Designing a nanobody against a MarR-type helix-turn-helix protein

How do you grip a surface that offers plenty of charge and only scattered nonpolar patches? That is the problem on this HTH marR-type domain-containing protein from Spirochaetaceae. The site mixes helical tyrosines, a methionine and a few aliphatic side chains with aspartates, lysines and an arginine. A binder has to cover the greasy parts while leaving the charged groups either water or a polar partner.

Target sequence: MFKLDDCVYYMATLGLKKVTDTYNKTFIKYGATRVQWIALYYIKKSQGIRQMDLADMMESQETTIARLINRMEKNRLIEKQHDPQDGRAVKLYCTDQGNELFKELLPVCKNFFKNITTDISKEDLDTFKNVLDKLVENSMNHLI

Starting nanobody (VHH, 112 residues): EVQLVESGGGLVQAGGSLRLSCVASGISFSFYYAAWYRQPPGNERDWVATIRLGITIYADSVKGRFTVSRDNAKNTLYLQMNSLEPEDTATYYCWDGLRDIWGQGTLVTVSS

This is the structural model for those sequences.
Amino acid sequence: MFKLDDCVYYMATLGLKKVTDTYNKTFIKYGATRVQWIALYYIKKSQGIRQMDLADMMESQETTIARLINRMEKNRLIEKQHDPQDGRAVKLYCTDQGNELFKELLPVCKNFFKNITTDISKEDLDTFKNVLDKLVENSMNHLI
Amino acid sequence: EVQLVESGGGLVQAGGSLRLSCVASGISFSFYYAAWYRQPPGNERDWVATIRLGITIYADSVKGRFTVSRDNAKNTLYLQMNSLEPEDTATYYCWDGLRDIWGQGTLVTVSS
């Protein structure tokens, strides 16, 4: 008899939604949002990333990321660089203020992930990450 | 514990191609979130390409010429570099973002 709750993927989506809701609440205390942190992280790690590639990395529509990026630029966290040879290309860089916010939020993020992994071994976490990667790979290989 | 070892660097003429490999030692290793960086002589380390959950992104200077890929069965990350230019001369580093570990680097020299 089929049971949806026996599906590891479905149960994972429900559980991770609860974790994500808690994660969002954590950043509100510091005047930031989870999506601002994630954007800041990827821009920091990939200085010069194109705005549309950031959208792909965040699994978000380009228009959604464009609005987020405009807000972050207005708050002086990032700066845009337009490519004069490709007028639609927008490259993203962290400002000094963005770098300072990154430094402030990084321990917040580390502490959150330390807390939710309490009593979970490193080996189990590595296994979970590997299983997740294989689930994604398998889904992409059987896309039809 | 886990080490990344790059290989495939060398001297190549402009317009040529090279494929870099980054092999991870260790059991149950996956390049889930990984990147290539490069450090030109006398300069800072620059981002080149990233792969995460099957999504690939590239710095503008290499887009269309370089391709990052992985083979998790072999614990290997690849960088295919085509149409090489002298400006691509650098030490290339593999990075695993999941564990924040770096390889030792492999030198690529592109002569004009």

Every structure and binding effect here is a computational prediction, with no experimental measurement behind it. Numbering runs sequentially along each chain and follows no antibody scheme. All mutations are in the nanobody, and each variant is compared with the parent sequence, meaning the best design up to that point.

1. S30Q+Y58L is predicted to be harmful. In the parent sequence, Ser30 in CDR1 hydrogen bonds to target Asp133, while Tyr58 in CDR2 only grazes target Asp53. Glutamine can donate a hydrogen bond too, but its longer reach may not suit the spacing. The variant has no reliably modelled pose, so we cannot follow that bond or separate the two mutations.

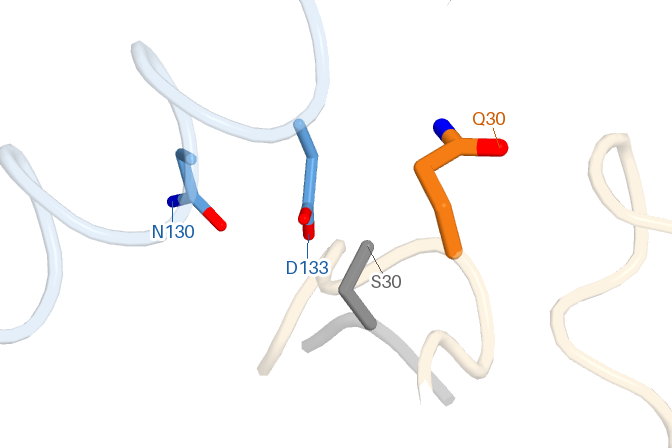
S30Q near target Asn130 and Asp133, with the old side chain in gray, the new one in orange and target residues in blue. Here and below, any dashes link polar atoms that lie close in one sampled model; the text goes by what most predictions agree on, which may be fewer bonds.

2. Y32F+I57L is predicted to be very harmful. CDR1 Tyr32 rests against target Asp133, and CDR2 Ile57 lies across target Ile49, Asp53 and Met57. Both swaps look conservative, but one removes a hydroxyl near a carboxylate and the other moves a branch point within a packed patch. Either could matter, and no dependable complex emerges to tell us which.

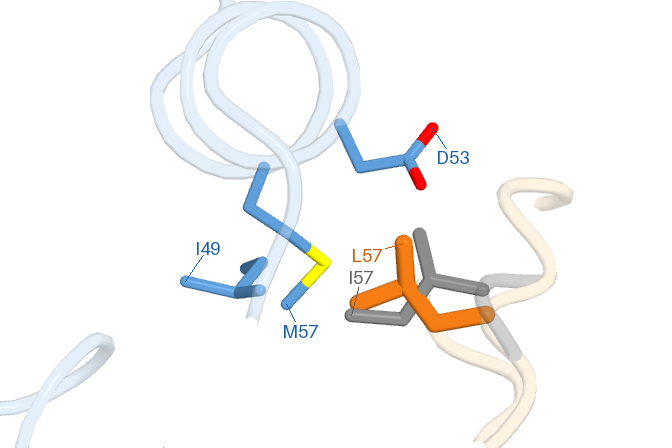
I57L beside target Ile49, Asp53 and Met57.

3. For I55P+I57V, the predicted effect is strongly harmful. These CDR2 isoleucines both touch target Met57, with Ile55 also covering target Asp56. Proline restricts the backbone and removes its NH, while valine shortens a packing side chain. A distorted loop is one possibility, though the placement of the nanobody is too uncertain to check.

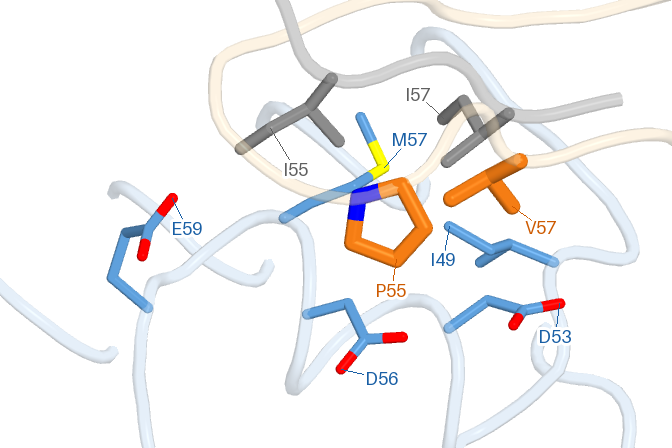
I55P and I57V with target Ile49, Asp53, Asp56, Met57 and Glu59.

4. Y33L alone is predicted to be severely harmful. Tyr33 in CDR1 packs against target Tyr41 and Tyr42, and with leucine there the model finds no convincing binding mode. I infer that this pair of aromatic rings favors a broad, flat partner, which a branched aliphatic group cannot imitate.

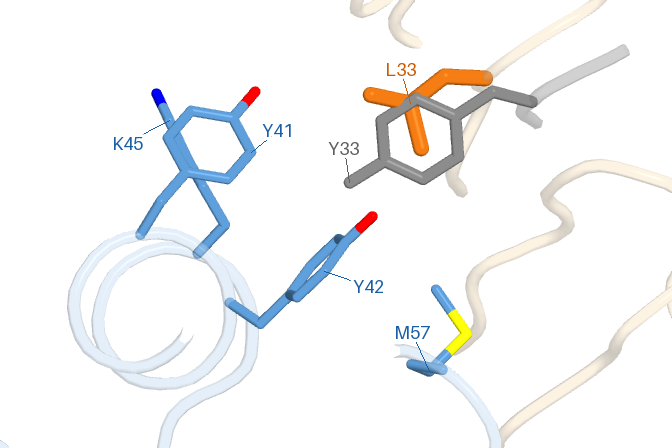
Y33L among target Tyr41, Tyr42, Lys45 and Met57.

5. G54T+I57L is predicted to be very harmful, and the pose is unresolved. CDR2 Gly54 has no persistent target contact, but glycine allows turn geometries that threonine resists. Leucine again replaces the binder's Ile57 over target Ile49, Asp53 and Met57. Its presence in two badly ranked variants makes it suspect, although it is never tested alone.

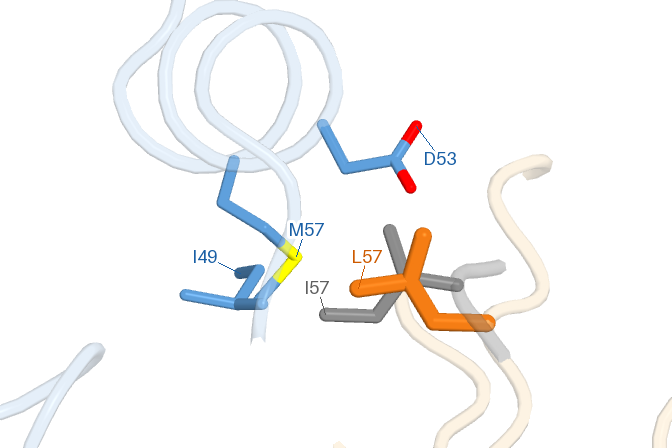
I57L facing target Ile49, Asp53 and Met57.

6. R52K+I55V, both in CDR2, is predicted to be helpful. Arg52 hydrogen bonds to target Tyr42 and the backbone of target Met57, and packs against both residues. Lys52 keeps the backbone bond and the Met57 packing but gives up Tyr42. Val55 still covers target Asp56 while releasing target Met57, and framework Trp47 loses touch with target Ile49. Contacts are only lost, so they do not explain the gain; perhaps the smaller side chains fit with less strain. Both mutations enter the parent sequence.

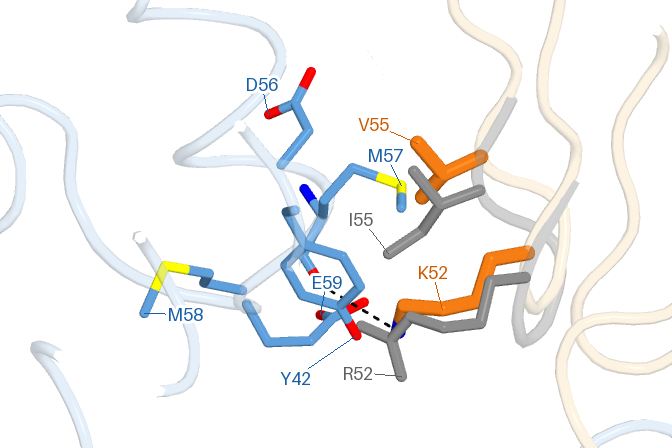
R52K and I55V with target Tyr42, Asp56, Met57, Met58 and Glu59.

7. The prediction for L53F+I57P is harmful. In CDR2, Phe53 meets target Val136 just as leucine does, and Pro57 retains isoleucine's partners, target Ile49, Asp53 and Met57. Binder Trp47 regains target Ile49, while binder Thr50 loses its packing on target Met57. That small exchange hardly accounts for the result. Proline's backbone constraint or phenylalanine's bulk may carry a cost that contacts do not reveal.

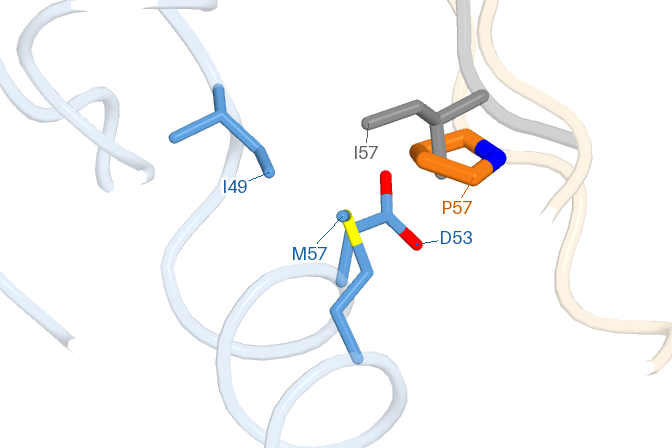
I57P next to target Ile49, Asp53 and Met57.

8. W95L+G97I, a CDR3 pair, is predicted to be highly harmful. Trp95 packs against target Lys45, a sensible pairing because an indole offers a wide face to lysine's hydrocarbon stem. Gly97 just brushes target Tyr41. The variant removes that ring and adds bulk where there is no side chain, and either change might be why it cannot be placed with confidence.

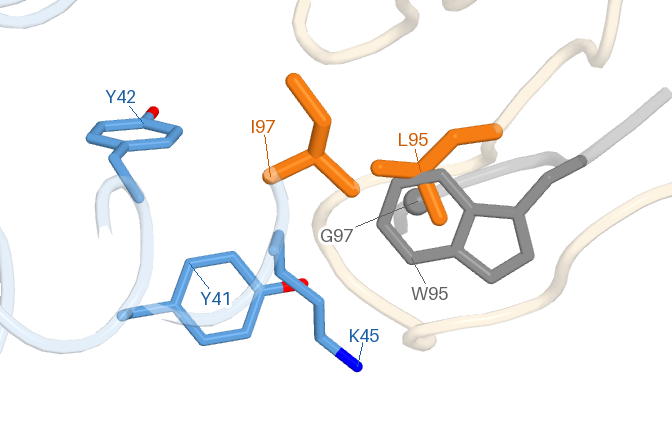
W95L and G97I near target Tyr41, Tyr42 and Lys45.

9. Y33F is predicted to be harmful. In the current parent sequence, Tyr33 contacts target Tyr42 and Met57, whereas Phe33 sits against target Tyr41 and Tyr42. Binder Thr50 also loses target Met57. New contacts appear, including hydrogen bonds from binder Lys52 to target Tyr42 and from binder Asn72 to target Asp133, but they do not compensate. With the leucine result, this suggests that the ring preserves the pose and the hydroxyl helps fine-tune it.

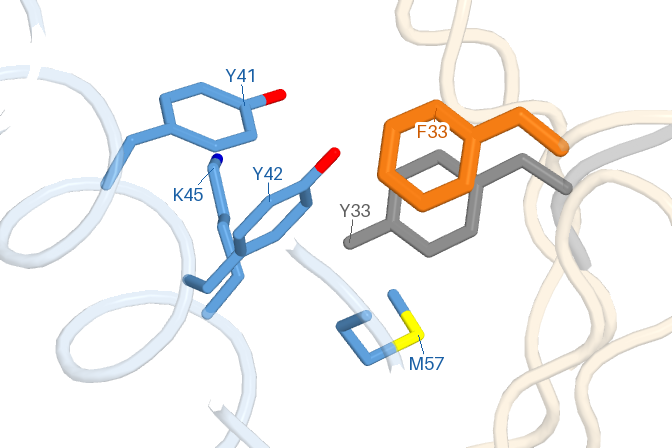
Y33F among target Tyr41, Tyr42, Lys45 and Met57.

10. On its own, G97E is predicted to be very harmful. Glycine's light touch on target Tyr41 gives way to a complex with no trustworthy pose. You might expect a glutamate to pair with nearby target Lys45, but that requires room and the right geometry. The CDR3 loop probably depends on glycine's small size or backbone freedom.

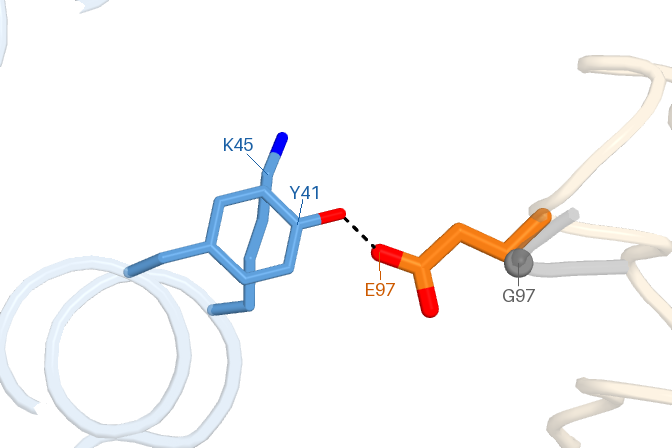
G97E near target Tyr41 and Lys45.

11. I57V+R99Y is predicted to be helpful. Val57 keeps target Asp53 and Met57 but no longer reaches target Ile49, which binder Trp47 picks up. Binder Lys52 loses its packing on target Met57. In CDR3, Arg99 skims target Asp126, and Tyr99 skims both Asp126 and target Lys129. Removing a positive charge near that lysine could help, as could the repacking, but neither mutation is isolated. Both join the parent sequence, which also shows that Val57 can be accommodated in a different context from variant 3.

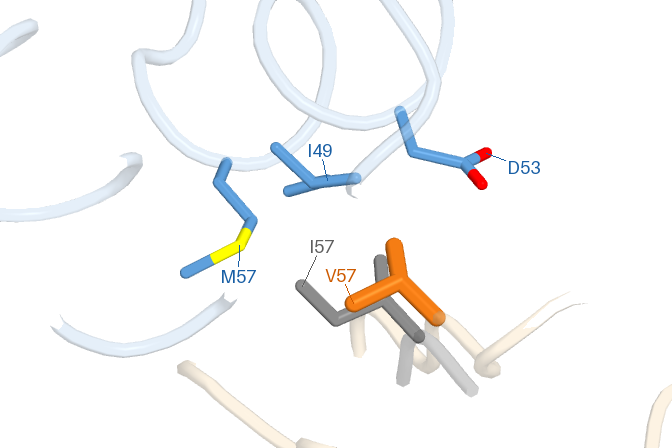
I57V beside target Ile49, Asp53 and Met57.

12. F29L is predicted to be harmless, with no real gain. Phe29 in CDR1 has no lasting target contact, while Leu29 packs against target Lys129. Touching a flexible surface lysine is presumably worth little here, and the parent sequence keeps phenylalanine.

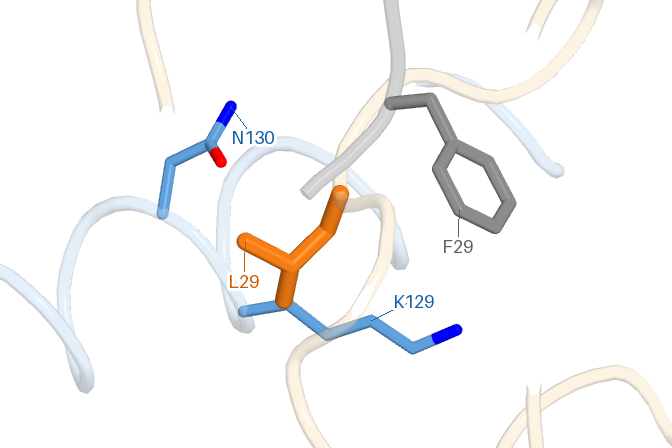
F29L near target Lys129 and Asn130, with the old binder overlaid on the new pose.

13. W95I is predicted to be harmful. Tryptophan's packing on target Lys45 disappears, and isoleucine finds no stable partner. The backbone of binder Gly97 gains a hydrogen bond to target Tyr41, but this does not make up the loss. The likely lesson is that position 95 needs the reach and surface of a large ring.

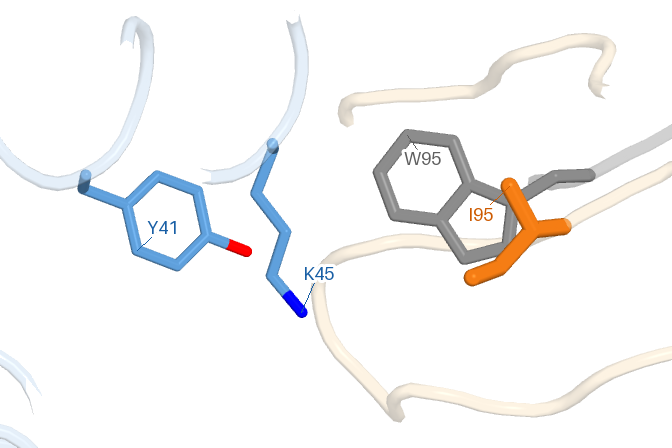
W95I with target Tyr41 and Lys45.

14. Y32G comes out as harmless in the prediction, ranking about level with the parent sequence. Glycine gives up tyrosine's packing on target Asp133, but binder Phe31 takes over that contact and binder Tyr33 gains target Met57. Neighbors in CDR1 seem able to cover for the missing ring. The mutation is not carried forward.

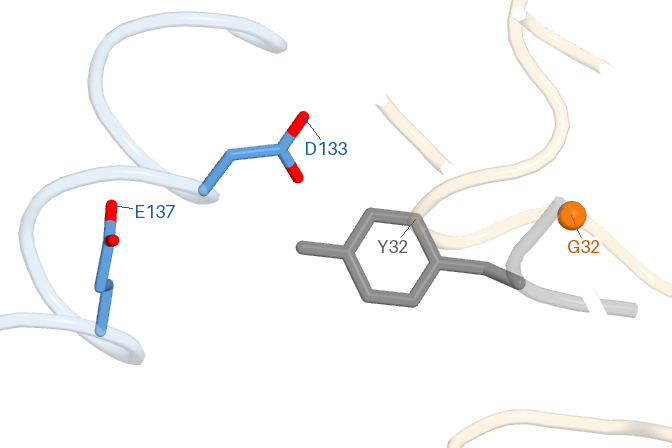
Y32G near target Asp133 and Glu137.

15. T50M+K52M is predicted to be harmful. In CDR2, Met50 extends threonine's contact with target Met57 to target Lys45 and Ser46. Met52 packs on target Tyr42 and Met57 but cannot make lysine's hydrogen bond to the Met57 backbone. Binder Trp47 gains a bond to the backbone of target Gln47. Extra packing may be poor payment for leaving a backbone carbonyl without its donor, though crowding by Met50 could also contribute.

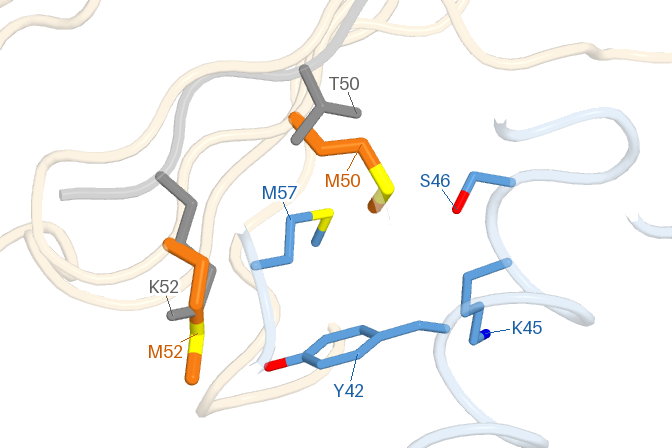
T50M and K52M with target Tyr42, Lys45, Ser46 and Met57.

16. Y32L+Y58D is predicted to be harmless, leaving the ranking essentially unchanged. Leu32 packs on target Asp133 as tyrosine does, and Asp58 stays at the fringe of target Asp53, perhaps too loosely for the like charges to matter much. Added contacts, from binder Lys52, Lys63 and Asn72 to target Met57, Arg50 and Asp133 respectively, bring no net benefit. The parent sequence stays as it is.

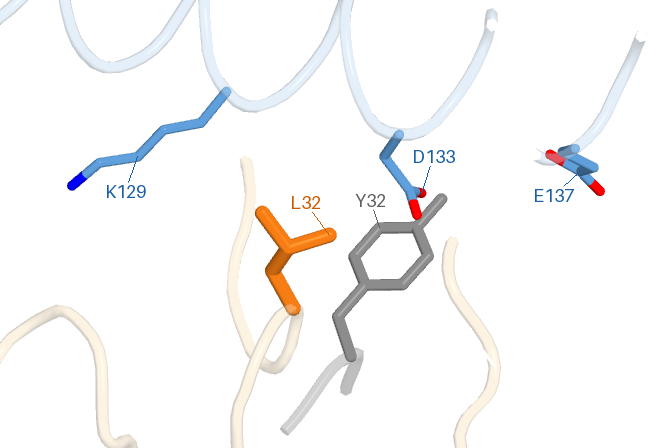
Y32L near target Lys129, Asp133 and Glu137.

17. The single mutation Y32W is predicted to be helpful. Tyrosine only packs on target Asp133, whereas tryptophan also hydrogen bonds to it and reaches target Leu132. Binder Ser30 recovers its own bond to that aspartate. Indole plausibly suits this spot because it combines a broad nonpolar face with an NH donor, a combination that glycine and leucine lack. Trp32 goes into the parent sequence.

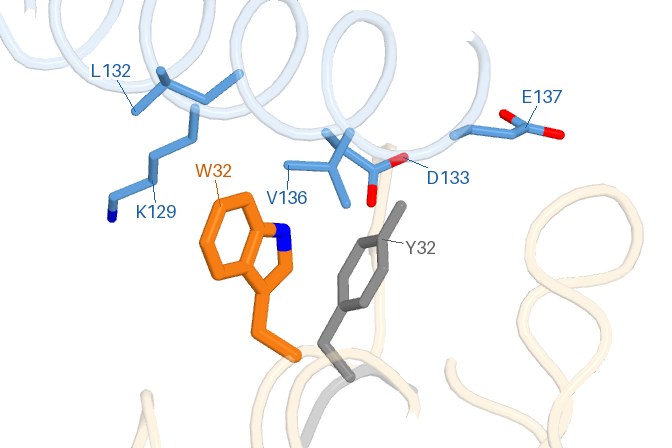
Y32W with target Lys129, Leu132, Asp133, Val136 and Glu137.

18. G97Y is predicted to be harmful. Tyr97 turns glycine's glancing contact with target Tyr41 into real packing, and binder Tyr33 gains target Met57, but the hydrogen bond from binder Ser30 to target Asp133 is lost. Bulk here may shift the nanobody or reshape CDR3, consistent with the other replacements of this glycine.

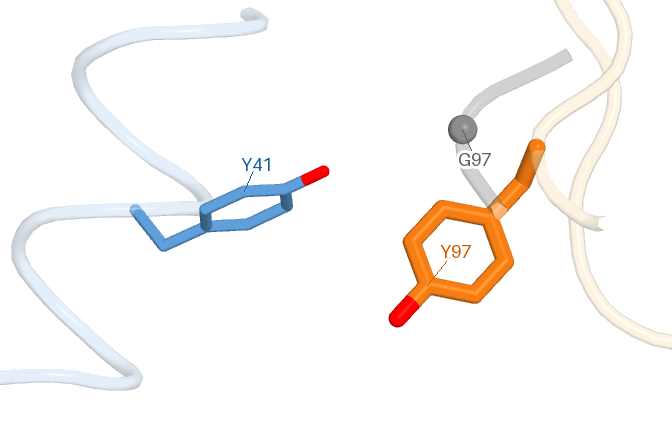
G97Y beside target Tyr41.

The best design overall is variant 17, carrying Y32W+R52K+I55V+I57V+R99Y. It is predicted to be far better than the starting nanobody, and its interface is modelled with confidence.

Final sequence: EVQLVESGGGLVQAGGSLRLSCVASGISFSFWYAAWYRQPPGNERDWVATIKLGVTVYADSVKGRFTVSRDNAKNTLYLQMNSLEPEDTATYYCWDGLYDIWGQGTLVTVSS

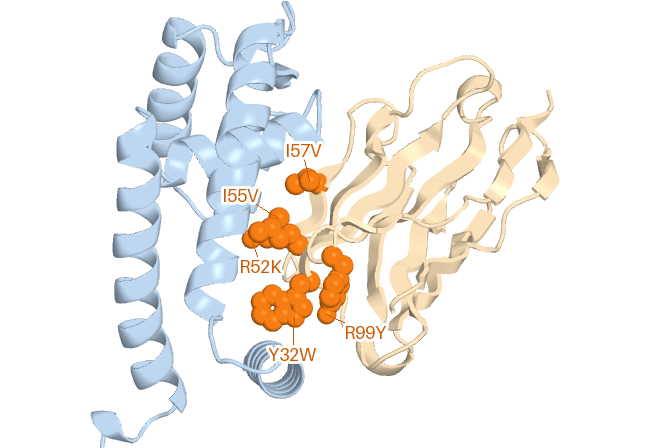
The whole final complex, with the target in pale blue, the binder in pale orange and side chains that differ from the start as orange spheres.

So what does this target want? The predictions favor aromatic surfaces backed by well-placed hydrogen bond donors. On the binder, that means Tyr33 against target Tyr41 and Tyr42, Trp95 against target Lys45, and Trp32 against target Leu132 and Asp133, with binder Ser30 also bonding to the aspartate. Around target Met57, they favor a donor to its backbone, here binder Lys52, and compact beta-branched packing from binder Thr50, Val55 and Val57. The evidence for those CDR2 choices comes from paired mutations.

The framework contributes as well. In the final model, binder Tyr37 bonds to the backbone of target Lys45, and binder Trp47 covers target Ser46 and Ile49. Binder Asp60 forms salt bridges with target Arg50 and Lys91, while binder Lys63 pairs with target Asp53 despite lying near the like-charged Arg50. None of these positions is mutated, so their importance is untested.

The predictions argue against replacing binder Gly97, Tyr33 or Trp95, and more tentatively against prolines in CDR2, leucine at binder position 57, or losing the donor at binder position 52. They also discourage chasing contact for its own sake, since several variants touch the target in new places and rank no better.